# Editing a minibinder against a transglutaminase-like domain-containing protein

The target was a transglutaminase-like domain-containing protein from Neisseriaceae.

Target sequence: MLLLLIGSLLFACAGKTQAEALTICYHYGCSKSASFFPAADTRDEVAALFKQVASAPEERAAISLAVQRLYREAAQHAPIASDKGGNLADGTADGRMDCVDHSQNDTTFLHYLARQGLLQHHRVADTVWRAPWIIDLHYASRIIETADDSNWVVDSWFFDFGHEPVIVPYQLWKKGYHP

Starting binder sequence: RRRFFLSDEEVTERFRELRAHHPEEYHHLRRLFHQFKNGELSAEEFEEAVLRFFRDHPDLDDEELREAFLHFIRRRQ

In silico complex, binder last:
Amino acid sequence: MLLLLIGSLLFACAGKTQAEALTICYHYGCSKSASFFPAADTRDEVAALFKQVASAPEERAAISLAVQRLYREAAQHAPIASDKGGNLADGTADGRMDCVDHSQNDTTFLHYLARQGLLQHHRVADTVWRAPWIIDLHYASRIIETADDSNWVVDSWFFDFGHEPVIVPYQLWKKGYHP
Amino acid sequence: RRRFFLSDEEVTERFRELRAHHPEEYHHLRRLFHQFKNGELSAEEFEEAVLRFFRDHPDLDDEELREAFLHFIRRRQ
């Protein structure tokens, strides 16, 4: 009885998802995956990004840095550091990622942030897709600002590994946004 | 025979399937489209390149997809 109470207190203090693995996709179309438990330093650094957040725009900035940091951790468990922005550099790198990989991974990271109680101004929503010229099919993650139900896309596909994702309004993204 | 073009949703699903099963070939078409949008290929050059692509990959040639896609591109000119 007492050990369960101590364990429960420790779990509450350490966050609700300390035992949950994150699974990331790579090698185009989620053809490969790797799972890892975020290290303590990663969890602490990510949580710290949200400590001073007081608005939705500030939370989006914290989300951008958090996704960047979580990718850095993931690269210790999968060869994704070699990923090039977009699919224009179609090498044979084992760690290459297309928009299916990026959208799935960004969604995984966003759900992690939500489960840690870090999102006060947004909720995670289902992924979105666009194809303004029908062949240019593209997927990305989505968050919804809770105050006004505005939709924002979180998209890490455009830049080389290690760069922050873009976070832009859904309507801009849907029309074929490129940074 | 009557010309019936796939809807935008049907074309999108066919390209999704192409990417899932033949990703290198899908990305080849995607690069050709990028060159067209950037002005590196004229509309005529792009259409010829798409026709050549399907001629070079007869196992992937999907007349309904090819015709609907080129029809869409022509309408957007």

Every structure and outcome described here came from a model's prediction, not from an experiment.

## Arg31Leu/Arg76Pro

In the starting binder, Arg31 on helix 2 grazed target Asn87 and Leu88, while Arg76 on helix 4 hydrogen-bonded to the target's Pro132 backbone and lay against its Trp133. The Arg31Leu/Arg76Pro mutant had far lower predicted affinity than the start.

No reliable bound arrangement emerged. Proline may have disturbed the end of helix 4, though the edits were not separated. The start remained the working design.

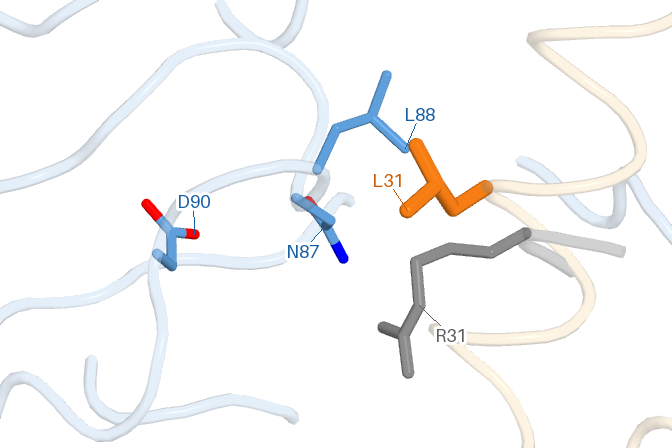
Arg31Leu beside target Asn87, Leu88 and Asp90, with the old side chain gray, the new one orange and target residues blue. Dashes in these pictures mark polar contacts in a single prediction; a bond that most other predictions lack is treated as absent in the text.

## Leu18Met/His27Tyr

Binder Leu18 on helix 1 had no lasting target contact, and His27 on helix 2 rested against target Tyr28. With Leu18Met/His27Tyr in place, predicted binding rose sharply.

Met18 also lacked a steady partner, but Tyr27 kept target Tyr28, reached its Asn87 and hydrogen-bonded to its Asp98. The longer, hydroxyl-tipped side chain probably bridged a gap that histidine could not. Both edits entered the working design.

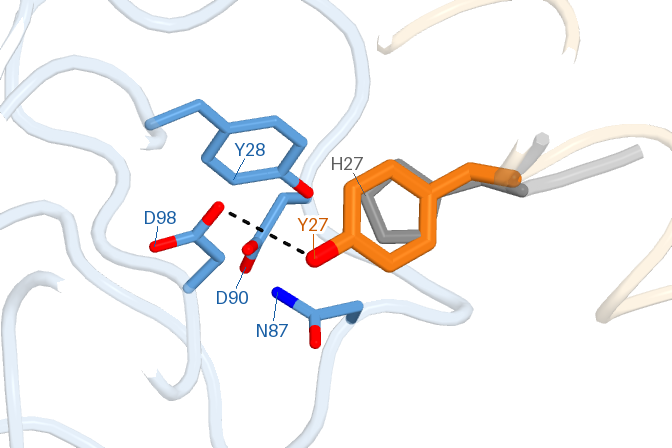
His27Tyr with target Tyr28, Asn87, Asp90 and Asp98.

## Glu25Gln/Arg76Gln

Binder Glu25 on helix 2 made no consistent contact, while Arg76 met the target's Pro132 backbone and Trp133. The computed verdict on Glu25Gln/Arg76Gln was that it stabilized binding.

Gln25 found no regular partner, and Gln76 kept target Trp133 but lost the backbone hydrogen bond, so these contacts did not explain the gain. Both edits were carried forward into the working design.

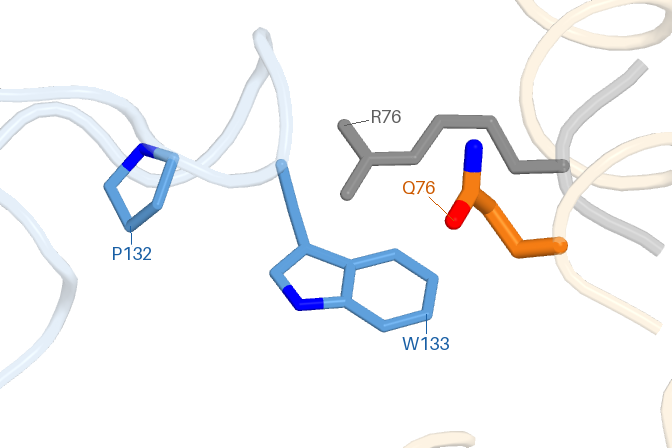
Arg76Gln with target Pro132 and Trp133.

## Arg16Val/Arg31Val

In the working design, Arg16 on helix 1 lay against target Trp129 and Leu137. Binder Arg31 now hydrogen-bonded to the target backbone at Leu88 and Ala89 and touched its Asp90. With Arg16Val/Arg31Val, the binder's modelled hold loosened.

Val16 retained only target Leu137, and Val31 merely brushed target Leu88. Valine has neither arginine's reach nor its side-chain hydrogen-bond donors, which likely mattered along these loops.

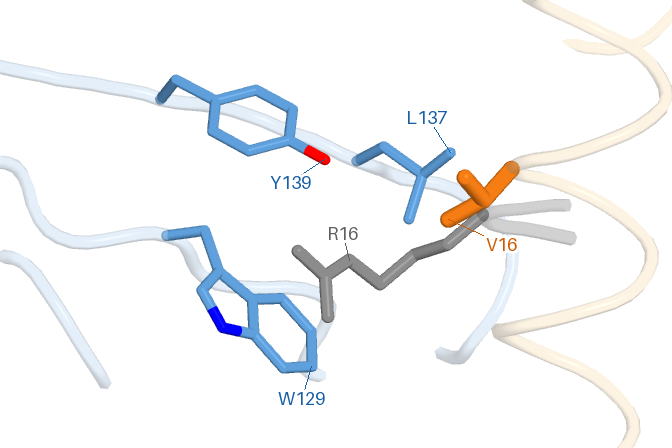
Arg16Val with target Trp129, Leu137 and Tyr139.

## Thr12Ser/Tyr27Phe

Binder Thr12 on helix 1 touched target Trp129 and hydrogen-bonded to the target's Ile134 backbone. Binder Tyr27 now sat against target Leu88 and Ala89, still bonded to Asp98. I'd call Thr12Ser/Tyr27Phe a predicted loser against the working design.

Ser12 preserved threonine's contacts. Phe27 stayed on target Leu88 and Ala89 but let go of Asp98, and binder Arg31 lost part of its grip. The missing tyrosine hydroxyl was the likelier cause.

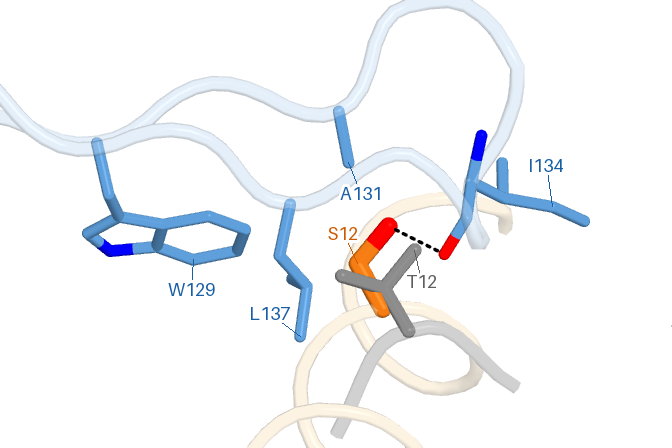
Thr12Ser with target Trp129, Ala131, Ile134 and Leu137.

## Tyr27His/Phe33Met

On binder helix 2, Tyr27 bonded to target Asp98, and Phe33 nestled against target Trp133, Ile135 and Asp136. Following Tyr27His/Phe33Met, the target was expected to be bound far less well than by the working design.

His27 only skimmed target Asn87, and Met33 no longer reached target Asp136. Histidine was probably too short, and flexible methionine may have been a poor substitute for a flat ring.

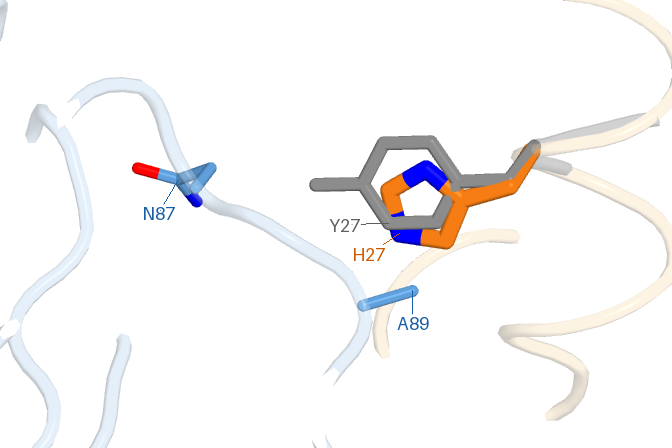
Tyr27His with target Asn87 and Ala89, the old binder superimposed on the new pose.

## Ser7Thr/Tyr27His

Ser7, in a binder loop, had no stable target contact, whereas Tyr27 engaged target Leu88, Ala89 and Asp98. In the Ser7Thr/Tyr27His mutant, predicted affinity decreased greatly relative to the working design.

Thr7 stayed uninvolved, and His27 settled against target Tyr28, as at the start. A salt bridge from binder Glu24 to target Arg96 returned without making up the loss. This suggested that tyrosine had driven the earlier gain from Leu18Met/His27Tyr.

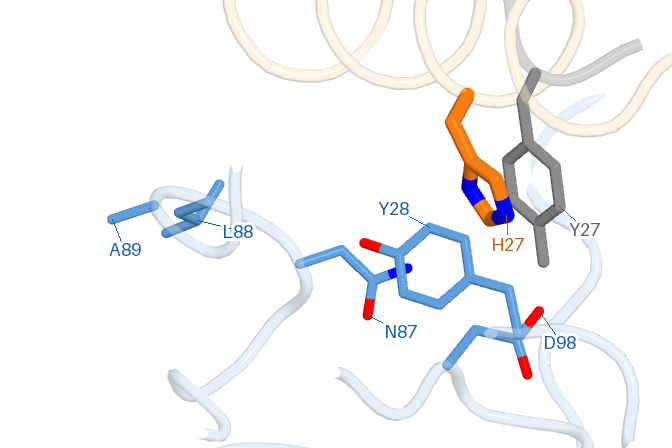
Tyr27His with target Tyr28, Asn87, Leu88, Ala89 and Asp98.

## Arg16Gln/Tyr26Lys

Binder Arg16 leaned on target Trp129 and Leu137, while Tyr26 on helix 2 hydrogen-bonded to the target backbone at Ile135 and Leu137. With Arg16Gln/Tyr26Lys in place, predicted binding fell far below that of the working design.

The mutant could not be placed with confidence. One plausible reading is that a flexible, charged lysine could not replace a rigid ring presenting a hydroxyl to this hydrophobic loop, though Gln16 may have contributed.

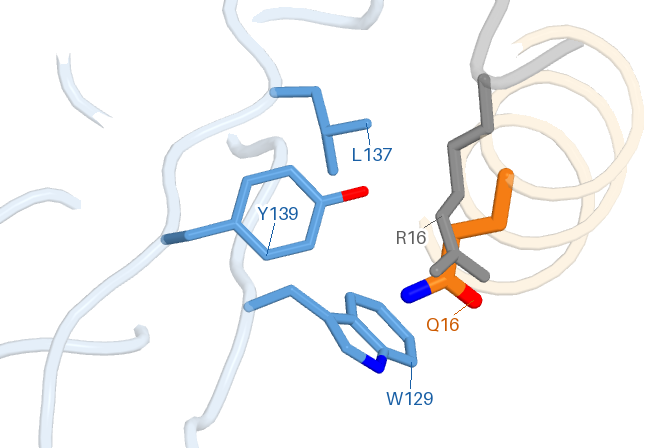
Arg16Gln with target Trp129, Leu137 and Tyr139.

## Tyr27Phe/Phe69Val

Binder Tyr27 offered its hydroxyl to target Asp98, and Phe69 on helix 4 covered target Ile134 and Ile135. Against the working design, Tyr27Phe/Phe69Val was computed to be strongly destabilizing for binding.

Phe27 again lost target Asp98, and Val69 made no sustained contact. Shrinking the ring on helix 4 probably left a gap beside the isoleucines, adding to the cost of the lost hydrogen bond.

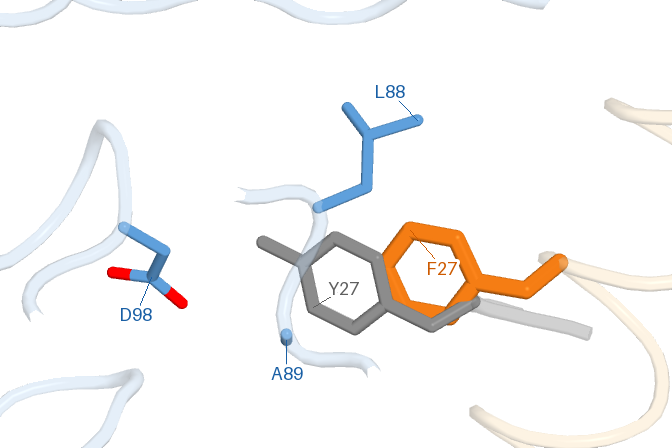
Tyr27Phe with target Leu88, Ala89 and Asp98.

## Arg16Glu/Phe36Trp

Binder Arg16 spanned target Trp129 and Leu137, and Phe36 on helix 2 just reached target Trp133. With Arg16Glu/Phe36Trp, the predicted hold was looser than the working design's.

Trp36 lay more fully on target Trp133. Glu16 kept target Leu137 and hydrogen-bonded to target Tyr139, but left Trp129. Binder Tyr27 also slipped off target Leu88 and Ala89, so the losses apparently outweighed the new contacts.

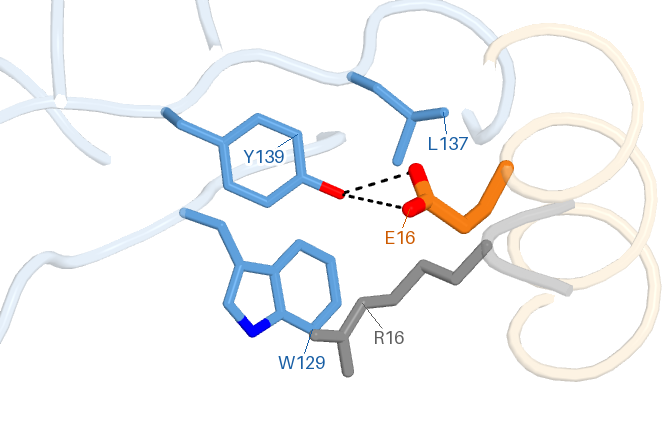
Arg16Glu with target Trp129, Leu137 and Tyr139.

## Arg30Lys/Phe72Leu

Binder Arg30 on helix 2 touched target Leu88 and Asp136, and Phe72 on helix 4 pressed against target Trp133 and Ile134. On the predictions, I'd say Arg30Lys/Phe72Leu lost heavily to the working design.

Lys30 gained a salt bridge to target Asp136 and a hydrogen bond to the target's Leu137 backbone. However, binder Leu72 and Lys37 both lost target Trp133, and binder Phe69 lost target Ile134. Added polar bonds seemingly could not repay a looser fit around these hydrophobic residues.

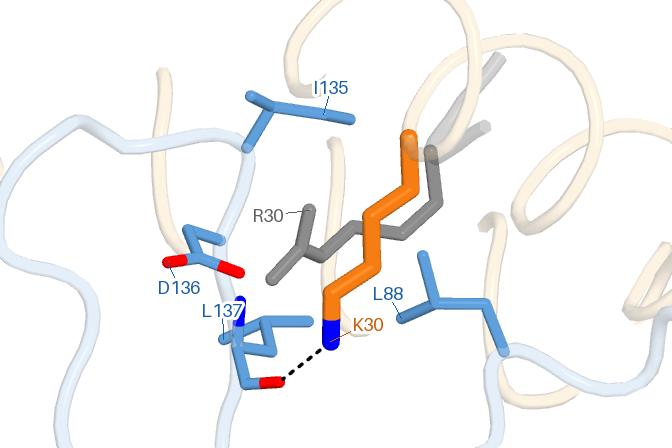
Arg30Lys with target Leu88, Ile135, Asp136 and Leu137.

## Arg16Glu/Leu29Tyr

Binder Arg16 contacted target Trp129 and Leu137, and Leu29 on helix 2 touched target Ile135. Following Arg16Glu/Leu29Tyr, the target was predicted to be bound much more weakly than by the working design.

Glu16 traded its contacts for a hydrogen bond to target Tyr139. Tyr29 stayed on target Ile135, but binder Tyr26 lost its bond to the target's Leu137 backbone. The shorter glutamate, crowding by the new ring, or both could have been responsible.

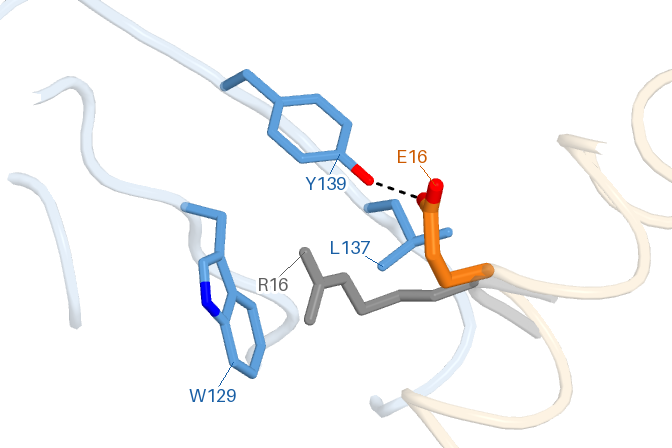
Arg16Glu beside target Trp129, Leu137 and Tyr139.

## Tyr27Leu/Phe36Tyr

Binder Tyr27 met target Leu88, Ala89 and Asp98, while Phe36 lightly touched target Trp133. The Tyr27Leu/Phe36Tyr mutant had lower computed affinity than the working design.

Tyr36 remained just as marginal, and Leu27 had no persistent contact. Hydrophobicity alone appeared insufficient at position 27.

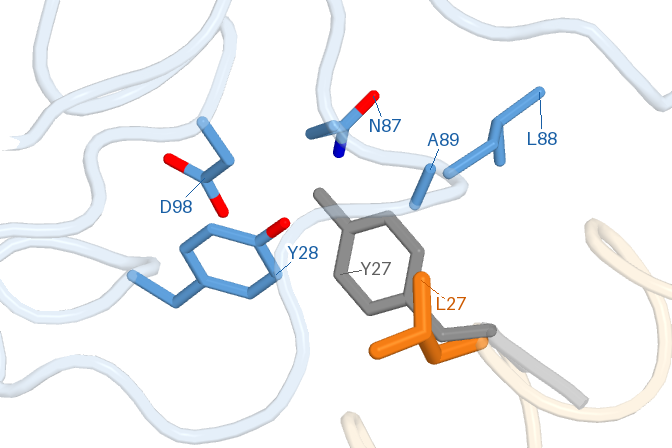
Tyr27Leu with target Tyr28, Asn87, Leu88, Ala89 and Asp98.

## Tyr26Ser/Lys37Val

Binder Tyr26 bonded to the target backbone at Ile135 and Leu137, and Lys37, further along helix 2, flanked target Trp133. With Tyr26Ser/Lys37Val in place, modelled binding fell steeply from that of the working design.

The prediction gave no dependable pose to inspect. Serine keeps a hydroxyl but probably held it too far from the target, and valine may have been too short to cover the tryptophan.

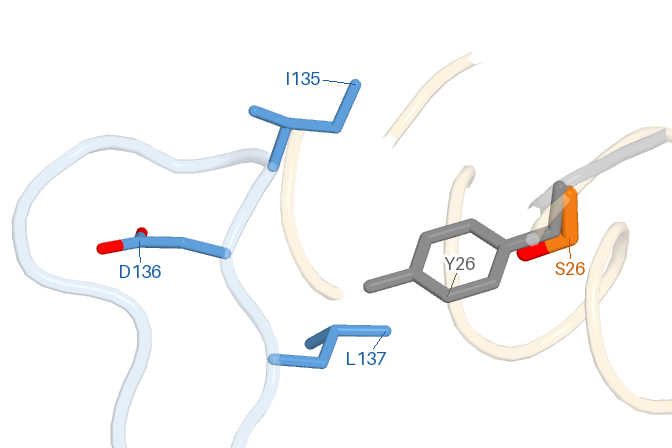
Tyr26Ser with target Ile135, Asp136 and Leu137, the mutant superimposed on the earlier design's pose.

## Thr12Tyr/Tyr27Val

Binder Thr12 sat by the target's Trp129 and Ile134 backbone, and Tyr27 reached target Asp98. The predicted verdict on Thr12Tyr/Tyr27Val was severely destabilized binding relative to the working design.

No trustworthy complex was obtained. Since serine had kept the contacts at position 12, tyrosine may have been too bulky there, while valine removed the ring and hydroxyl at 27.

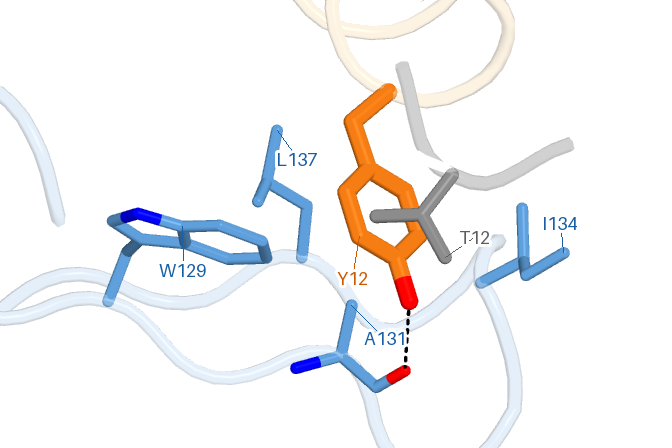
Thr12Tyr with target Trp129, Ala131, Ile134 and Leu137.

## Leu29Phe/Phe36Met

Binder Leu29 rested on target Ile135, and Phe36 grazed target Trp133. With Leu29Phe/Phe36Met, the expected hold slackened compared with the working design.

Phe29 kept target Ile135, but neither Met36 nor binder Ile73 stayed in contact with target Trp133. Thinner cover over that tryptophan was a possible reason.

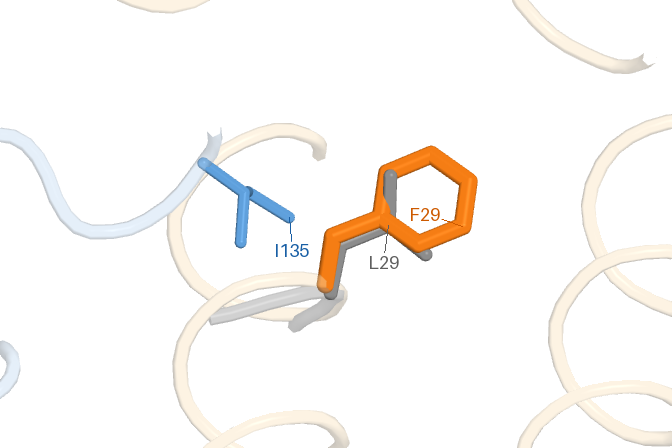
Leu29Phe with target Ile135.

## Tyr27Met/Arg31Met

Binder Tyr27 hydrogen-bonded to target Asp98, and Arg31 to the target backbone at Leu88 and Ala89. I'd call Tyr27Met/Arg31Met a loser to the working design in predicted binding.

Met27 touched only target Ala89, and Met31 lay along target Leu88 and Ala89. Nonpolar contact survived without the hydrogen bonds, suggesting that this patch rewarded polar tips.

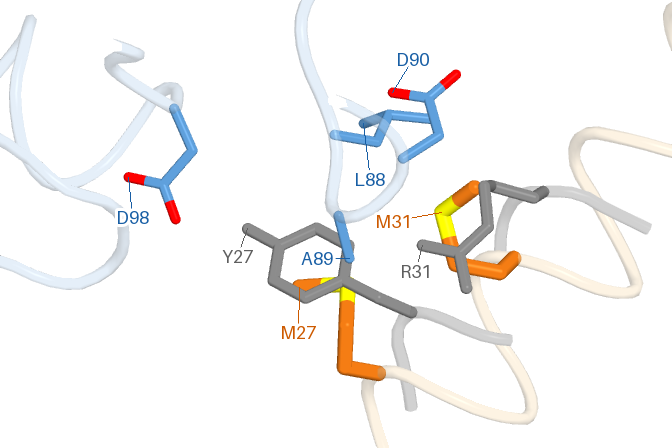
Tyr27Met and Arg31Met with target Leu88, Ala89, Asp90 and Asp98.

## Arg31His/Phe33Leu

Binder Arg31 gripped the target loop from Leu88 to Asp90, and Phe33 met target Trp133, Ile135 and Asp136. Following Arg31His/Phe33Leu, the target was predicted to be bound less well than by the working design.

Leu33 kept the same partners. His31 touched target Leu88 and Asp90 but made no backbone hydrogen bonds, so its shorter reach was the more visible explanation.

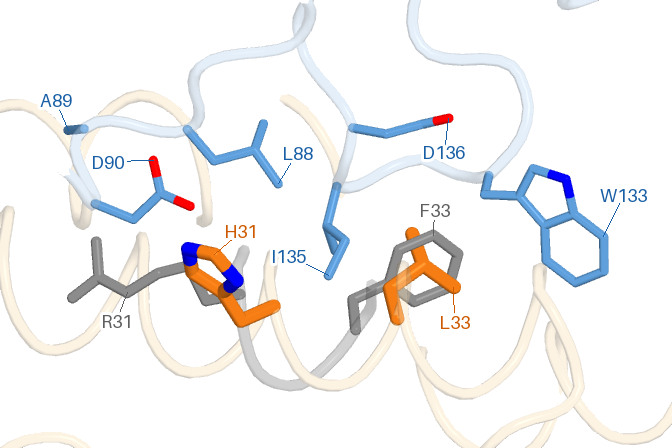
Arg31His and Phe33Leu with target Leu88, Ala89, Asp90, Trp133, Ile135 and Asp136.

## The final design: Leu18Met/Glu25Gln/His27Tyr/Arg76Gln

The best design overall combined Leu18Met/His27Tyr with Glu25Gln/Arg76Gln. It was predicted to bind far better than the start, with a confidently modelled interface.

Final binder sequence: RRRFFLSDEEVTERFREMRAHHPEQYYHLRRLFHQFKNGELSAEEFEEAVLRFFRDHPDLDDEELREAFLHFIRRQQ

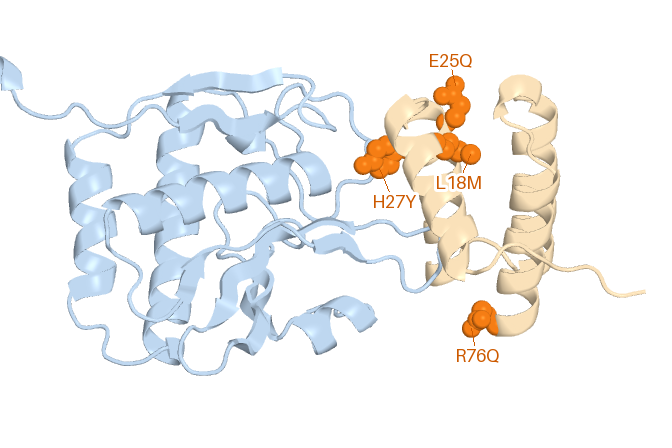
The final complex, with the target pale blue, the binder pale orange and side chains that differ from the start as orange spheres.

## What this target wants from a binder

The predictions favored close hydrophobic cover around the target loop from Trp133 to Leu137, supplied by binder Phe15, Leu29, Phe33, Phe69, Phe72 and Ile73, with Lys37 and Gln76 flanking the tryptophan. They also favored hydroxyls placed to meet that loop's backbone: a small one at binder position 12 and a tyrosine at 26. Binder Arg16 provided a long side chain across target Trp129 and Leu137.

At the other patch, the predictions favored tyrosine at binder position 27, with its ring on target Leu88 and Ala89 and its hydroxyl on target Asp98. Every mutant that replaced it fared worse. Binder position 31 seemed to need a long hydrogen-bond donor, such as arginine, to reach the nearby target backbone.

Because edits came in pairs, each preference is an inference. On that footing, the predictions argued against shrinking the aromatic residues on helix 4, adding bulk at positions 12 or 29, shortening Arg16 or Arg31, placing proline at 76, and giving up either Tyr26 or Tyr27.